A glutamate sits on a helix of our target, a bacterial TfoX N-terminal domain-containing protein, with other acidic residues along the same helix and a cluster of tyrosines beside it. This is the site we approach with a nanobody of 116 residues. Every structure and every effect on binding that follows is computed rather than measured.

Here is the target: MWEERLKIFDAIVAKCPRFERKGKSMIYTSANGHMFGLLNKAGEIGFRYSKEVQENYIKEFNSDYYKSYGAVMKGYVLIPSNMLTDLDKLAEYLNESYDYVMSLPPK

And here is the starting nanobody: QLQLVESGGGLVQAGGSMRLSCAASGSVYYARIGWHRQAPGKQRELVAAIIGDETYYDDSVKGRFTISRDNTKNTVYLQMNSLKVEDTAVYYCARRHGVVPGLYYWGQGTQVTVSS

This is the structural model for those sequences.
């Protein structure tokens, strides 16, 4: 199950030429000193945006908060399991997440 | 959050040309950027958009308007040729997120007035 979710995460990132997957136990993408794509221990995929985007997403889709290591992750949206078959759309979303972190002050 | 500032509007005679600029505070390479316009008493309407390598144009402006992007300047342009009086409107640059399709971020707008 988790290995299948890792393959999905890697397939999404493979469609994104500007960044690559990092980590072995903690699976993520990062740019500009900020993490923005995550795969948690439960096999859930999360993408980071502004707090406003997160709040609108949760409201629009009645979504749960995205968590990693038990912590609610600021700005992250939970990608629902029924969306995991649309890799092109998820790559678009992950590219939007990348653009968001590139707009932040570097760390 | 990405900030958008429009410029380049003004008064132009019918048949003339004008270029609008939308300067962004950060990278817009993969952003969904569009130009919208609102004439007095009318609803705001999408005129042109750029999404990755694809462009969209409303039928009323096809062949006359061109949207383009300069990633080194973080700027999106609208080149408007063969202007008509009915093109008179406030033009807005907007960013839309794919992940929340109903959420728009708008620039302040720039007035375009086409005189006969």
């Amino acid at each position: 199950m988790w290995e299948e979710r890792l393959k999905i995460f890697d397939a999404i990132v493979a469609k994104c030429p500007r960044f690559e997957r990092k980590g072995k136990s903690m699976i993520y993408t990062s740019a500009n000193g900020h993490m923005f794509g995550l795969l948690n221990k439960a096999g859930e995929i999360g993408f980071r945006y502004s707090k406003e985007v997160q709040e609108n997403y949760i409201k629009e889709f009645n979504s749960d908060y995205y968590k990693s290591y038990g912590a609610v992750m600021k700005g992250y949206v939970l990608i629902p399991s029924n969306m995991l078959t649309d890799l092109d759309k998820l790559a678009e979303y992950l590219n939007e997440s990348y653009d968001y972190v590139m707009s932040l002050p570097p760390k | 959050q990405l900030q958008l500032v429009e410029s380049g509007g003004g008064l132009v005679q019918a048949g003339g040309s004008m270029r609008l600029s939308c300067a962004a505070s950060g990278s817009v390479y993969y952003a969904r950027i569009g130009w919208h316009r609102q004439a007095p008493g009318k609803q705001r309407e999408l005129v042109a958009a750029i999404i990755g390598d694809e462009t969209y144009y409303d039928d009323s402006v096809k062949g006359r308007f061109t949207i383009s992007r300069d990633n080194t300047k973080n700027t999106v342009y609208l080149q408007m040729n063969s202007l008509k009086v009915e093109d008179t409107a406030v033009y807005y640059c907007a960013r839309r997120h794919g992940v929340v399709p109903g959420l728009y971020y708008w620039g302040q707008g720039t007035q375009v007035t086409v005189s006969s």

Numbering runs sequentially along each chain, without an antibody scheme. Our glutamate is the target's Glu96, and it starts out hydrogen-bonded to the backbone of Gly98 and Val99 in the binder's CDR3 loop. We compare each design with the baseline, meaning the best design so far, and every substitution is in the binder.

We begin in CDR1, with histidine in place of Tyr29, threonine in place of Tyr30 and leucine in place of Arg32. The calculation suggests much poorer binding. In the baseline, Tyr30 rests against the target's Arg18 and Asn95, Arg32 forms a salt bridge with its Glu92, and Tyr29 has no lasting contact. The variant cannot be placed reliably, perhaps through losing both the packing and the charge pair.

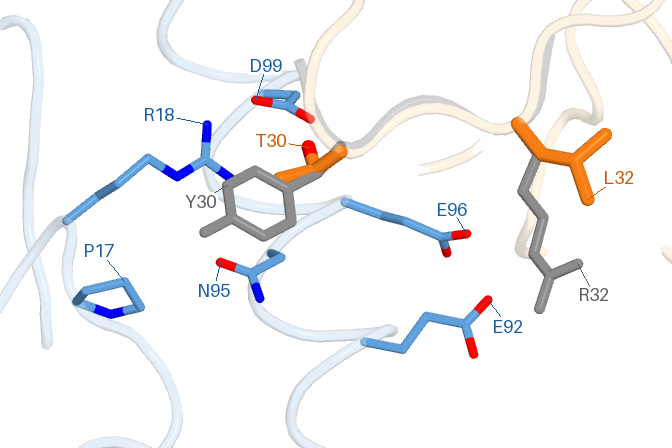
Leucine for Arg32 and threonine for Tyr30, overlaid on the baseline near target Arg18 and Glu92, with old side chains gray, new ones orange and target residues blue. In every panel, a dashed line is a polar contact in that particular model; a bond that most other predictions lack is treated as absent in the text.

Introduced into CDR3, tyrosine in place of Gly98 gives a predicted affinity that is severely compromised. Glycine's backbone bonds to the target's Glu96, and with tyrosine no dependable binding mode emerges. Where a backbone comes that close, there is probably little room for a ring.

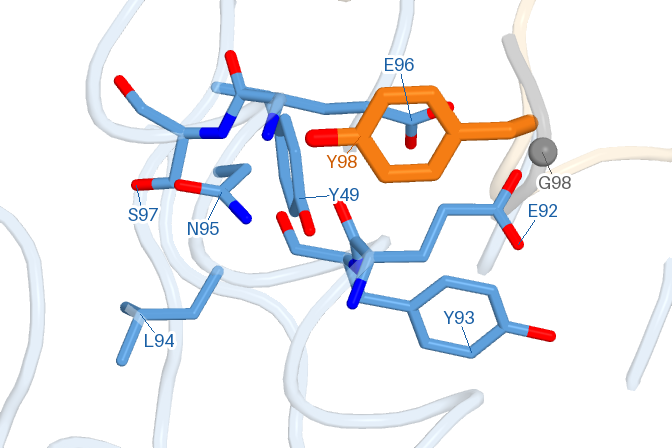
Tyrosine for Gly98, overlaid on the baseline near target Glu92, Tyr93 and Glu96.

Against the baseline, the design with phenylalanine in place of Val99 loses heavily on computed affinity. Valine nestles among the target's Tyr49, Tyr57 and Tyr93. Phenylalanine is hydrophobic too, yet leaves the pose uncertain, which suggests that this pocket limits size.

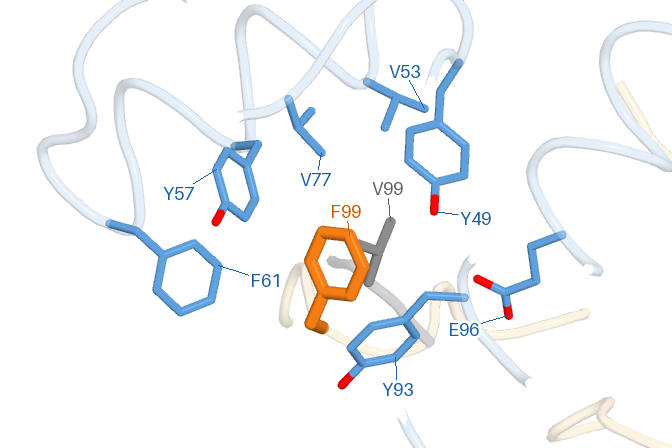
Phenylalanine for Val99, with target Tyr49, Tyr57 and Tyr93.

The modelled affinity with serine in place of Leu103 comes out far behind the baseline. This CDR3 leucine leans on the target's Val53. A small polar serine would cover that nonpolar spot poorly, which may be why no convincing complex appears.

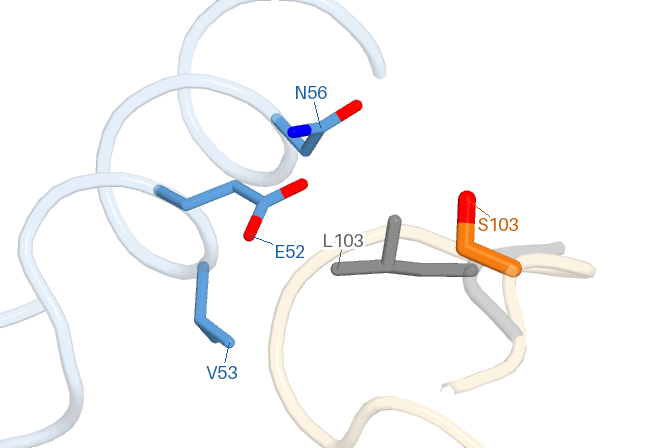
Serine for Leu103, overlaid on the baseline near target Glu52, Val53 and Asn56.

For glutamine in place of Tyr30, lysine in place of Gly98 and histidine in place of Leu103, predicted binding is much lower. The original residues meet the target at Arg18 and Asn95, at Glu96, and at Val53, respectively. Lysine might seem a natural partner for glutamate, but we have no trustworthy pose to show that pairing, and we cannot separate the three effects.

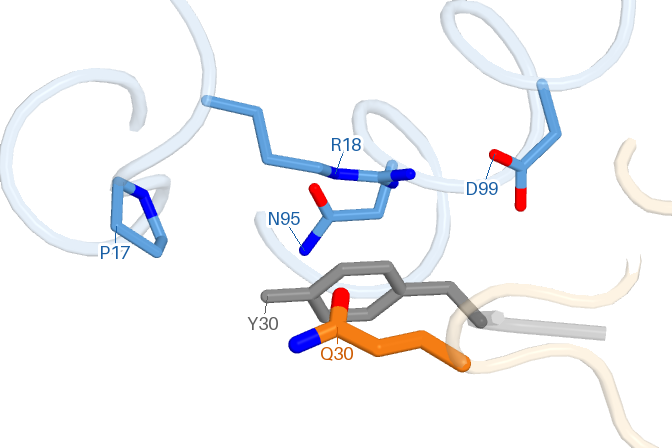
Glutamine for Tyr30, overlaid on the baseline near target Pro17, Arg18 and Asn95.

Now take alanine in place of Tyr30, asparagine in place of Arg32 and alanine in place of Val99: expected affinity is greatly diminished. We remove a ring, a positive charge and most of the side chain lying among the target's tyrosines. Plausibly too little is left to hold the binder, whose position becomes unclear.

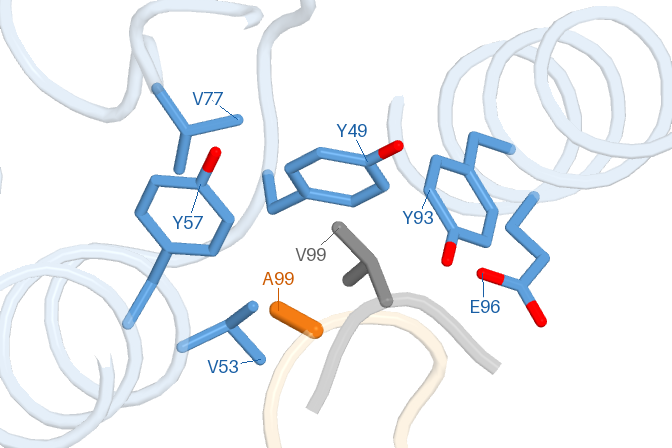
Alanine for Val99, overlaid on the baseline near target Tyr49, Tyr57 and Tyr93.

Modelling glutamine in place of Gly98, leucine in place of Val99 and valine in place of Tyr105 suggests far poorer binding. Tyr105 only grazes the target around Val53, while the other two lie at the centre of the site. Crowding there is a reasonable guess, though the variant offers no reliable structure to check.

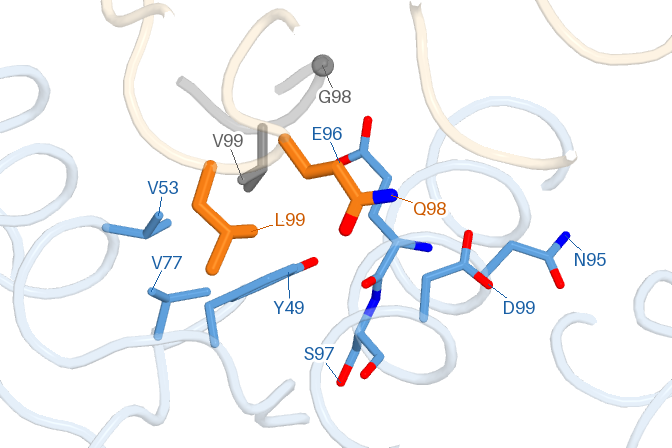
Leucine for Val99 and glutamine for Gly98, overlaid on the baseline near target Tyr49 and Glu96.

On its own, glycine in place of Arg96 gives a computed affinity that is badly compromised. This arginine hardly brushes the target's Glu96, so direct contacts do not explain why the pose becomes doubtful. Glycine may loosen CDR3, or the positive charge may matter near an acidic helix.

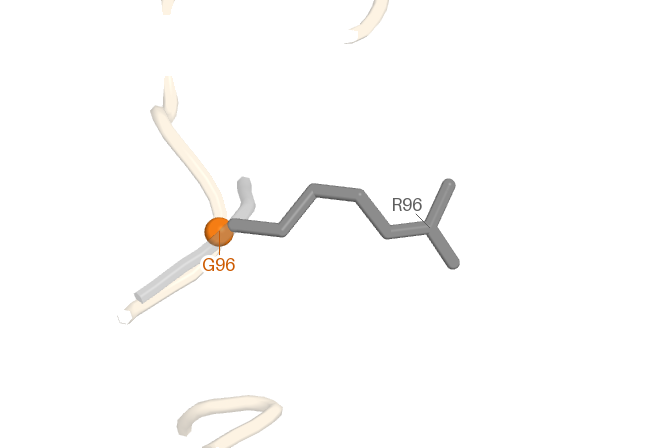
Glycine for the binder's Arg96, overlaid on the baseline, with no target residue near enough to draw.

Against the baseline, the design with isoleucine in place of Arg32, alanine in place of Gly98 and leucine in place of Tyr105 loses by a wide margin on predicted affinity. Isoleucine cannot keep the salt bridge to the target's Glu92. That is one possible cause, but with the complex unresolved, any of the substitutions could contribute.

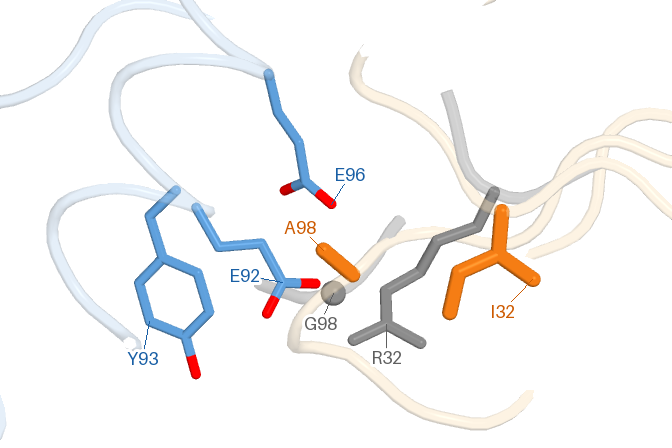
Alanine for Gly98 and isoleucine for Arg32, overlaid on the baseline near target Glu92, Tyr93 and Glu96.

With glutamate in place of Arg32, serine in place of Gly98 and phenylalanine in place of Val100, modelled affinity comes out far behind. The new glutamate would likely repel the target's Glu92, and a ring may not fit where valine meets the target's Asn56 and Tyr57. No clear pose emerges to confirm either idea.

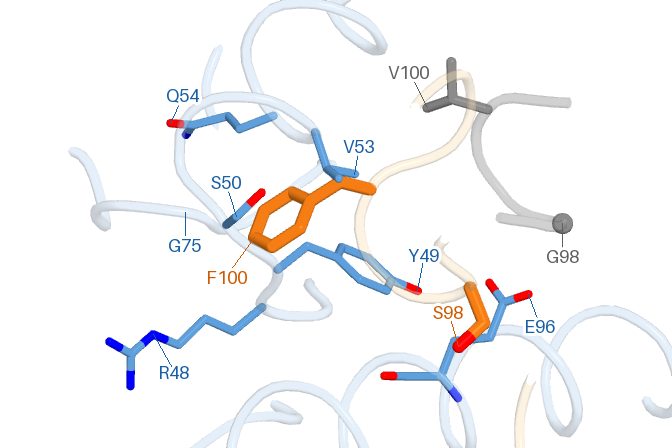
Phenylalanine for Val100 and serine for Gly98, overlaid on the baseline near target Tyr49, Val53 and Glu96.

For serine in place of His97, alanine in place of Gly98 and isoleucine in place of Val100, predicted binding is higher. Where histidine lay against the target's Val53, serine hydrogen-bonds to its Glu96, a good match of hydroxyl and carboxylate. Alanine keeps the backbone bond to that glutamate, adds one to the target's Lys89 and touches its Glu92. Isoleucine, a carbon larger than valine, holds the target's Asn56 and Tyr57 and also reaches Val53.

Elsewhere, the binder's Arg95 now meets target Asp99, its Pro101 meets target Phe61, and its Tyr105 hydrogen-bonds to target Glu96. In exchange, the binder's Val99 gives up its backbone bond and Leu103 its packing. No single substitution can claim the gain, and all three go forward as the new baseline.

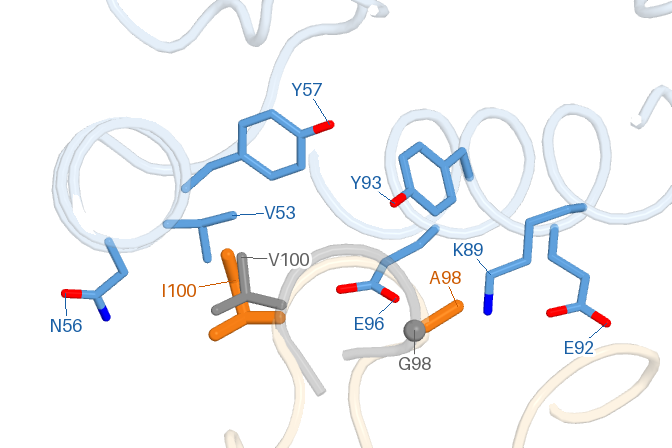
Isoleucine for Val100 and alanine for Gly98, with target Val53, Tyr57, Lys89 and Glu96.

Now take arginine in place of Gly26, asparagine in place of Ser27 and leucine in place of Pro101: expected affinity is diminished. Arginine gains contact with the target's Met102 and Ser103, bonding to the methionine's backbone. But position 27 loses its backbone bond to target Asp99, position 101 leaves target Phe61, and the binder's Gln1 and Tyr105 lose their hydrogen bonds. The losses seem to outweigh the gain.

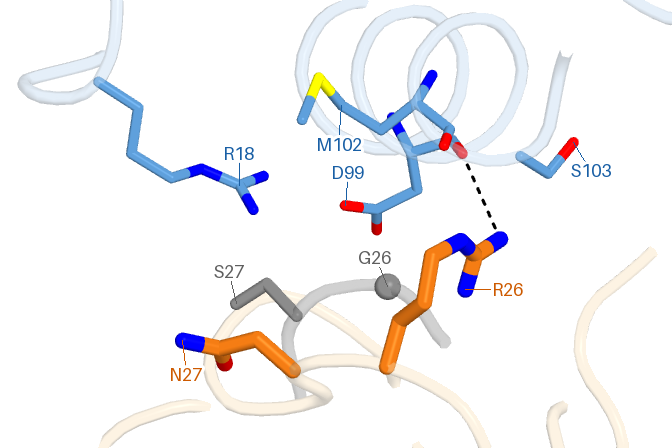
Arginine for Gly26 and asparagine for Ser27, with target Asp99, Met102 and Ser103.

Modelling phenylalanine in place of Ala31 suggests much poorer binding. This CDR1 alanine makes no persistent contact with the target, so lost contacts cannot explain the uncertain pose. A ring might crowd the interface or disturb the loop.

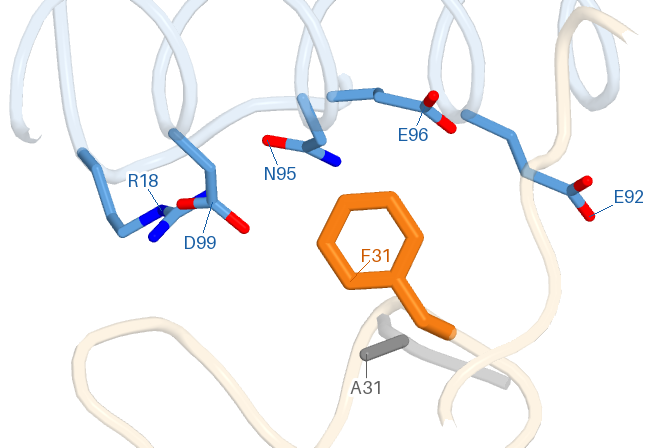
Phenylalanine for Ala31, with target Arg18, Glu92 and Asn95.

Introduced into the baseline, tyrosine in place of Ala98 gives a predicted affinity that is sharply reduced. Alanine sits close against the target's Lys89, Glu92 and Glu96, and with tyrosine the binder finds no definite placement, just as when that ring replaced glycine.

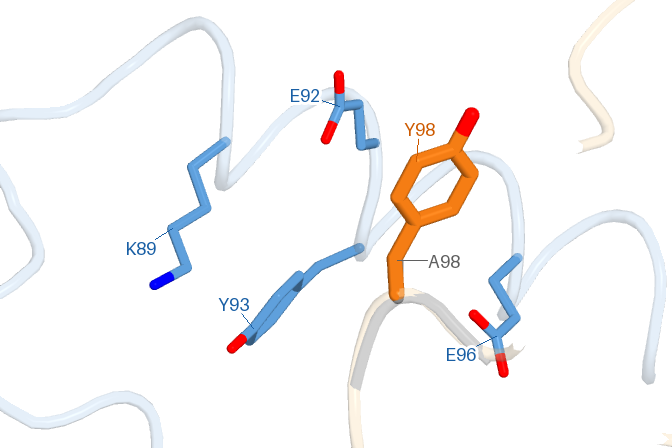
Tyrosine for Ala98, with target Lys89, Glu92, Tyr93 and Glu96.

Against the baseline, the design with tryptophan in place of Ala98 loses heavily on computed affinity. Again we get no credible complex. Large rings here presumably keep the backbone from reaching the target's Lys89 and Glu96.

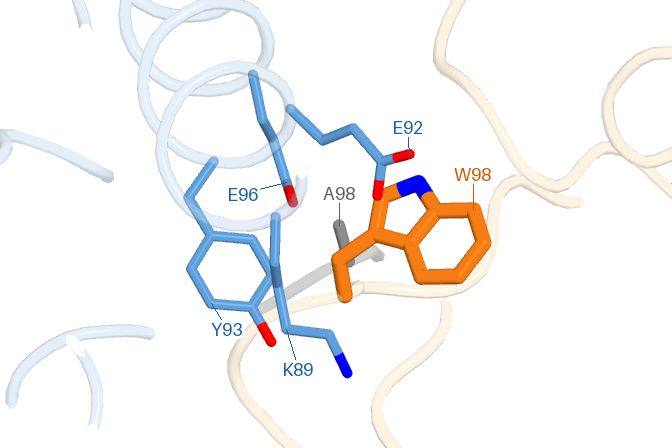
Tryptophan for Ala98, with target Lys89, Glu92, Tyr93 and Glu96.

The modelled affinity with lysine in place of Glu54 comes out far ahead of the baseline. Neither residue at this CDR2 position makes a lasting target contact, and the only addition is the binder's Arg95 settling against target Glu96. Contacts hardly explain so large a gain; reversing the charge may suit the acidic site at a distance. We carry Lys54 into the baseline.

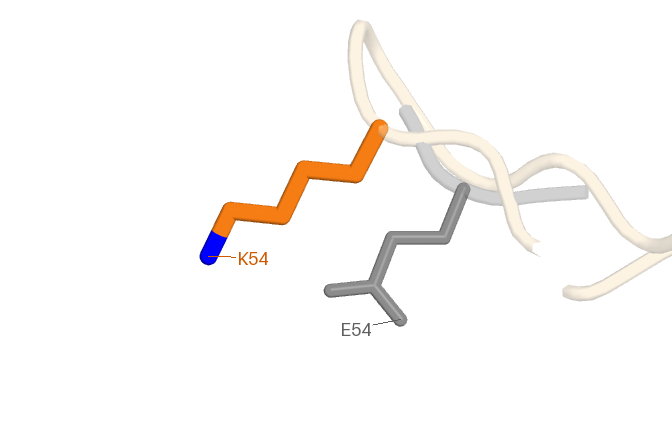
Lysine for Glu54, with no target residue near enough to draw.

For tyrosine in place of Ser97, isoleucine in place of Val99 and tyrosine in place of Ile100, predicted binding is much lower. The larger residues do find contacts, including a hydrogen bond from position 100 to target Glu60. But the pose shifts, position 97 loses its bond to target Glu96, Ala98 loses its bond to target Lys89, and Pro101 leaves target Phe61. The binder's Arg32 also ends up near that lysine, positive beside positive. The added bulk appears to displace a better arrangement.

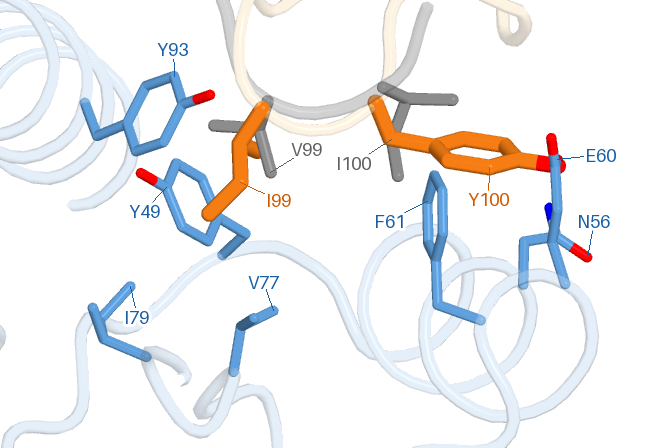
Isoleucine for Val99 and tyrosine for Ile100, with target Tyr49, Glu60, Phe61 and Tyr93.

The best design overall therefore carries Lys54, Ser97, Ala98 and Ile100. Its interface is confidently modelled, and it is predicted to bind far better than the start.

Here is its sequence: QLQLVESGGGLVQAGGSMRLSCAASGSVYYARIGWHRQAPGKQRELVAAIIGDKTYYDDSVKGRFTISRDNTKNTVYLQMNSLKVEDTAVYYCARRSAVIPGLYYWGQGTQVTVSS

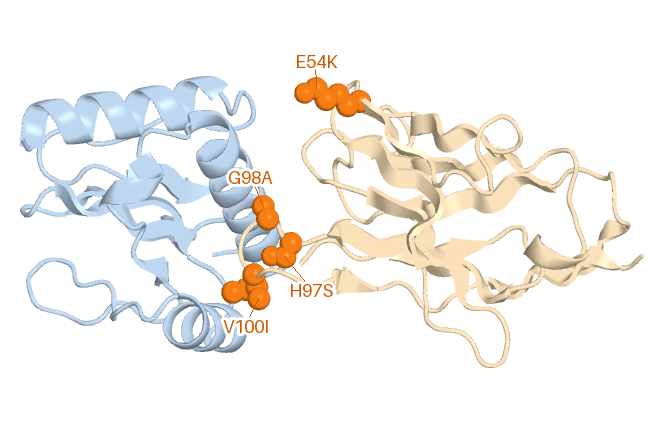
The whole final complex, with the target pale blue, the binder pale orange and the side chains that differ from the start as orange spheres.

So what does this target want? The predictions favor a CDR3 that surrounds the target's Glu96 with hydrogen bonds, from the binder's Ser97, Tyr105 and the backbone of a small residue at 98, while its Arg95 forms a salt bridge with target Asp99. They favor modest nonpolar side chains next door: Val99 among the target's tyrosines, Ile100 against target Val53, Asn56 and Tyr57, and Pro101 on target Phe61. From CDR1, the ring of Tyr30 covers target Pro17, Arg18 and Asn95, and away from the contacts, lysine is preferred to glutamate at binder position 54.

They disfavor large rings at binder positions 31, 98 and 99 and, at least in the starting design, glycine at 96 or serine at 103. At this site, the predictions reward a compact loop that fits closely more than they reward added bulk.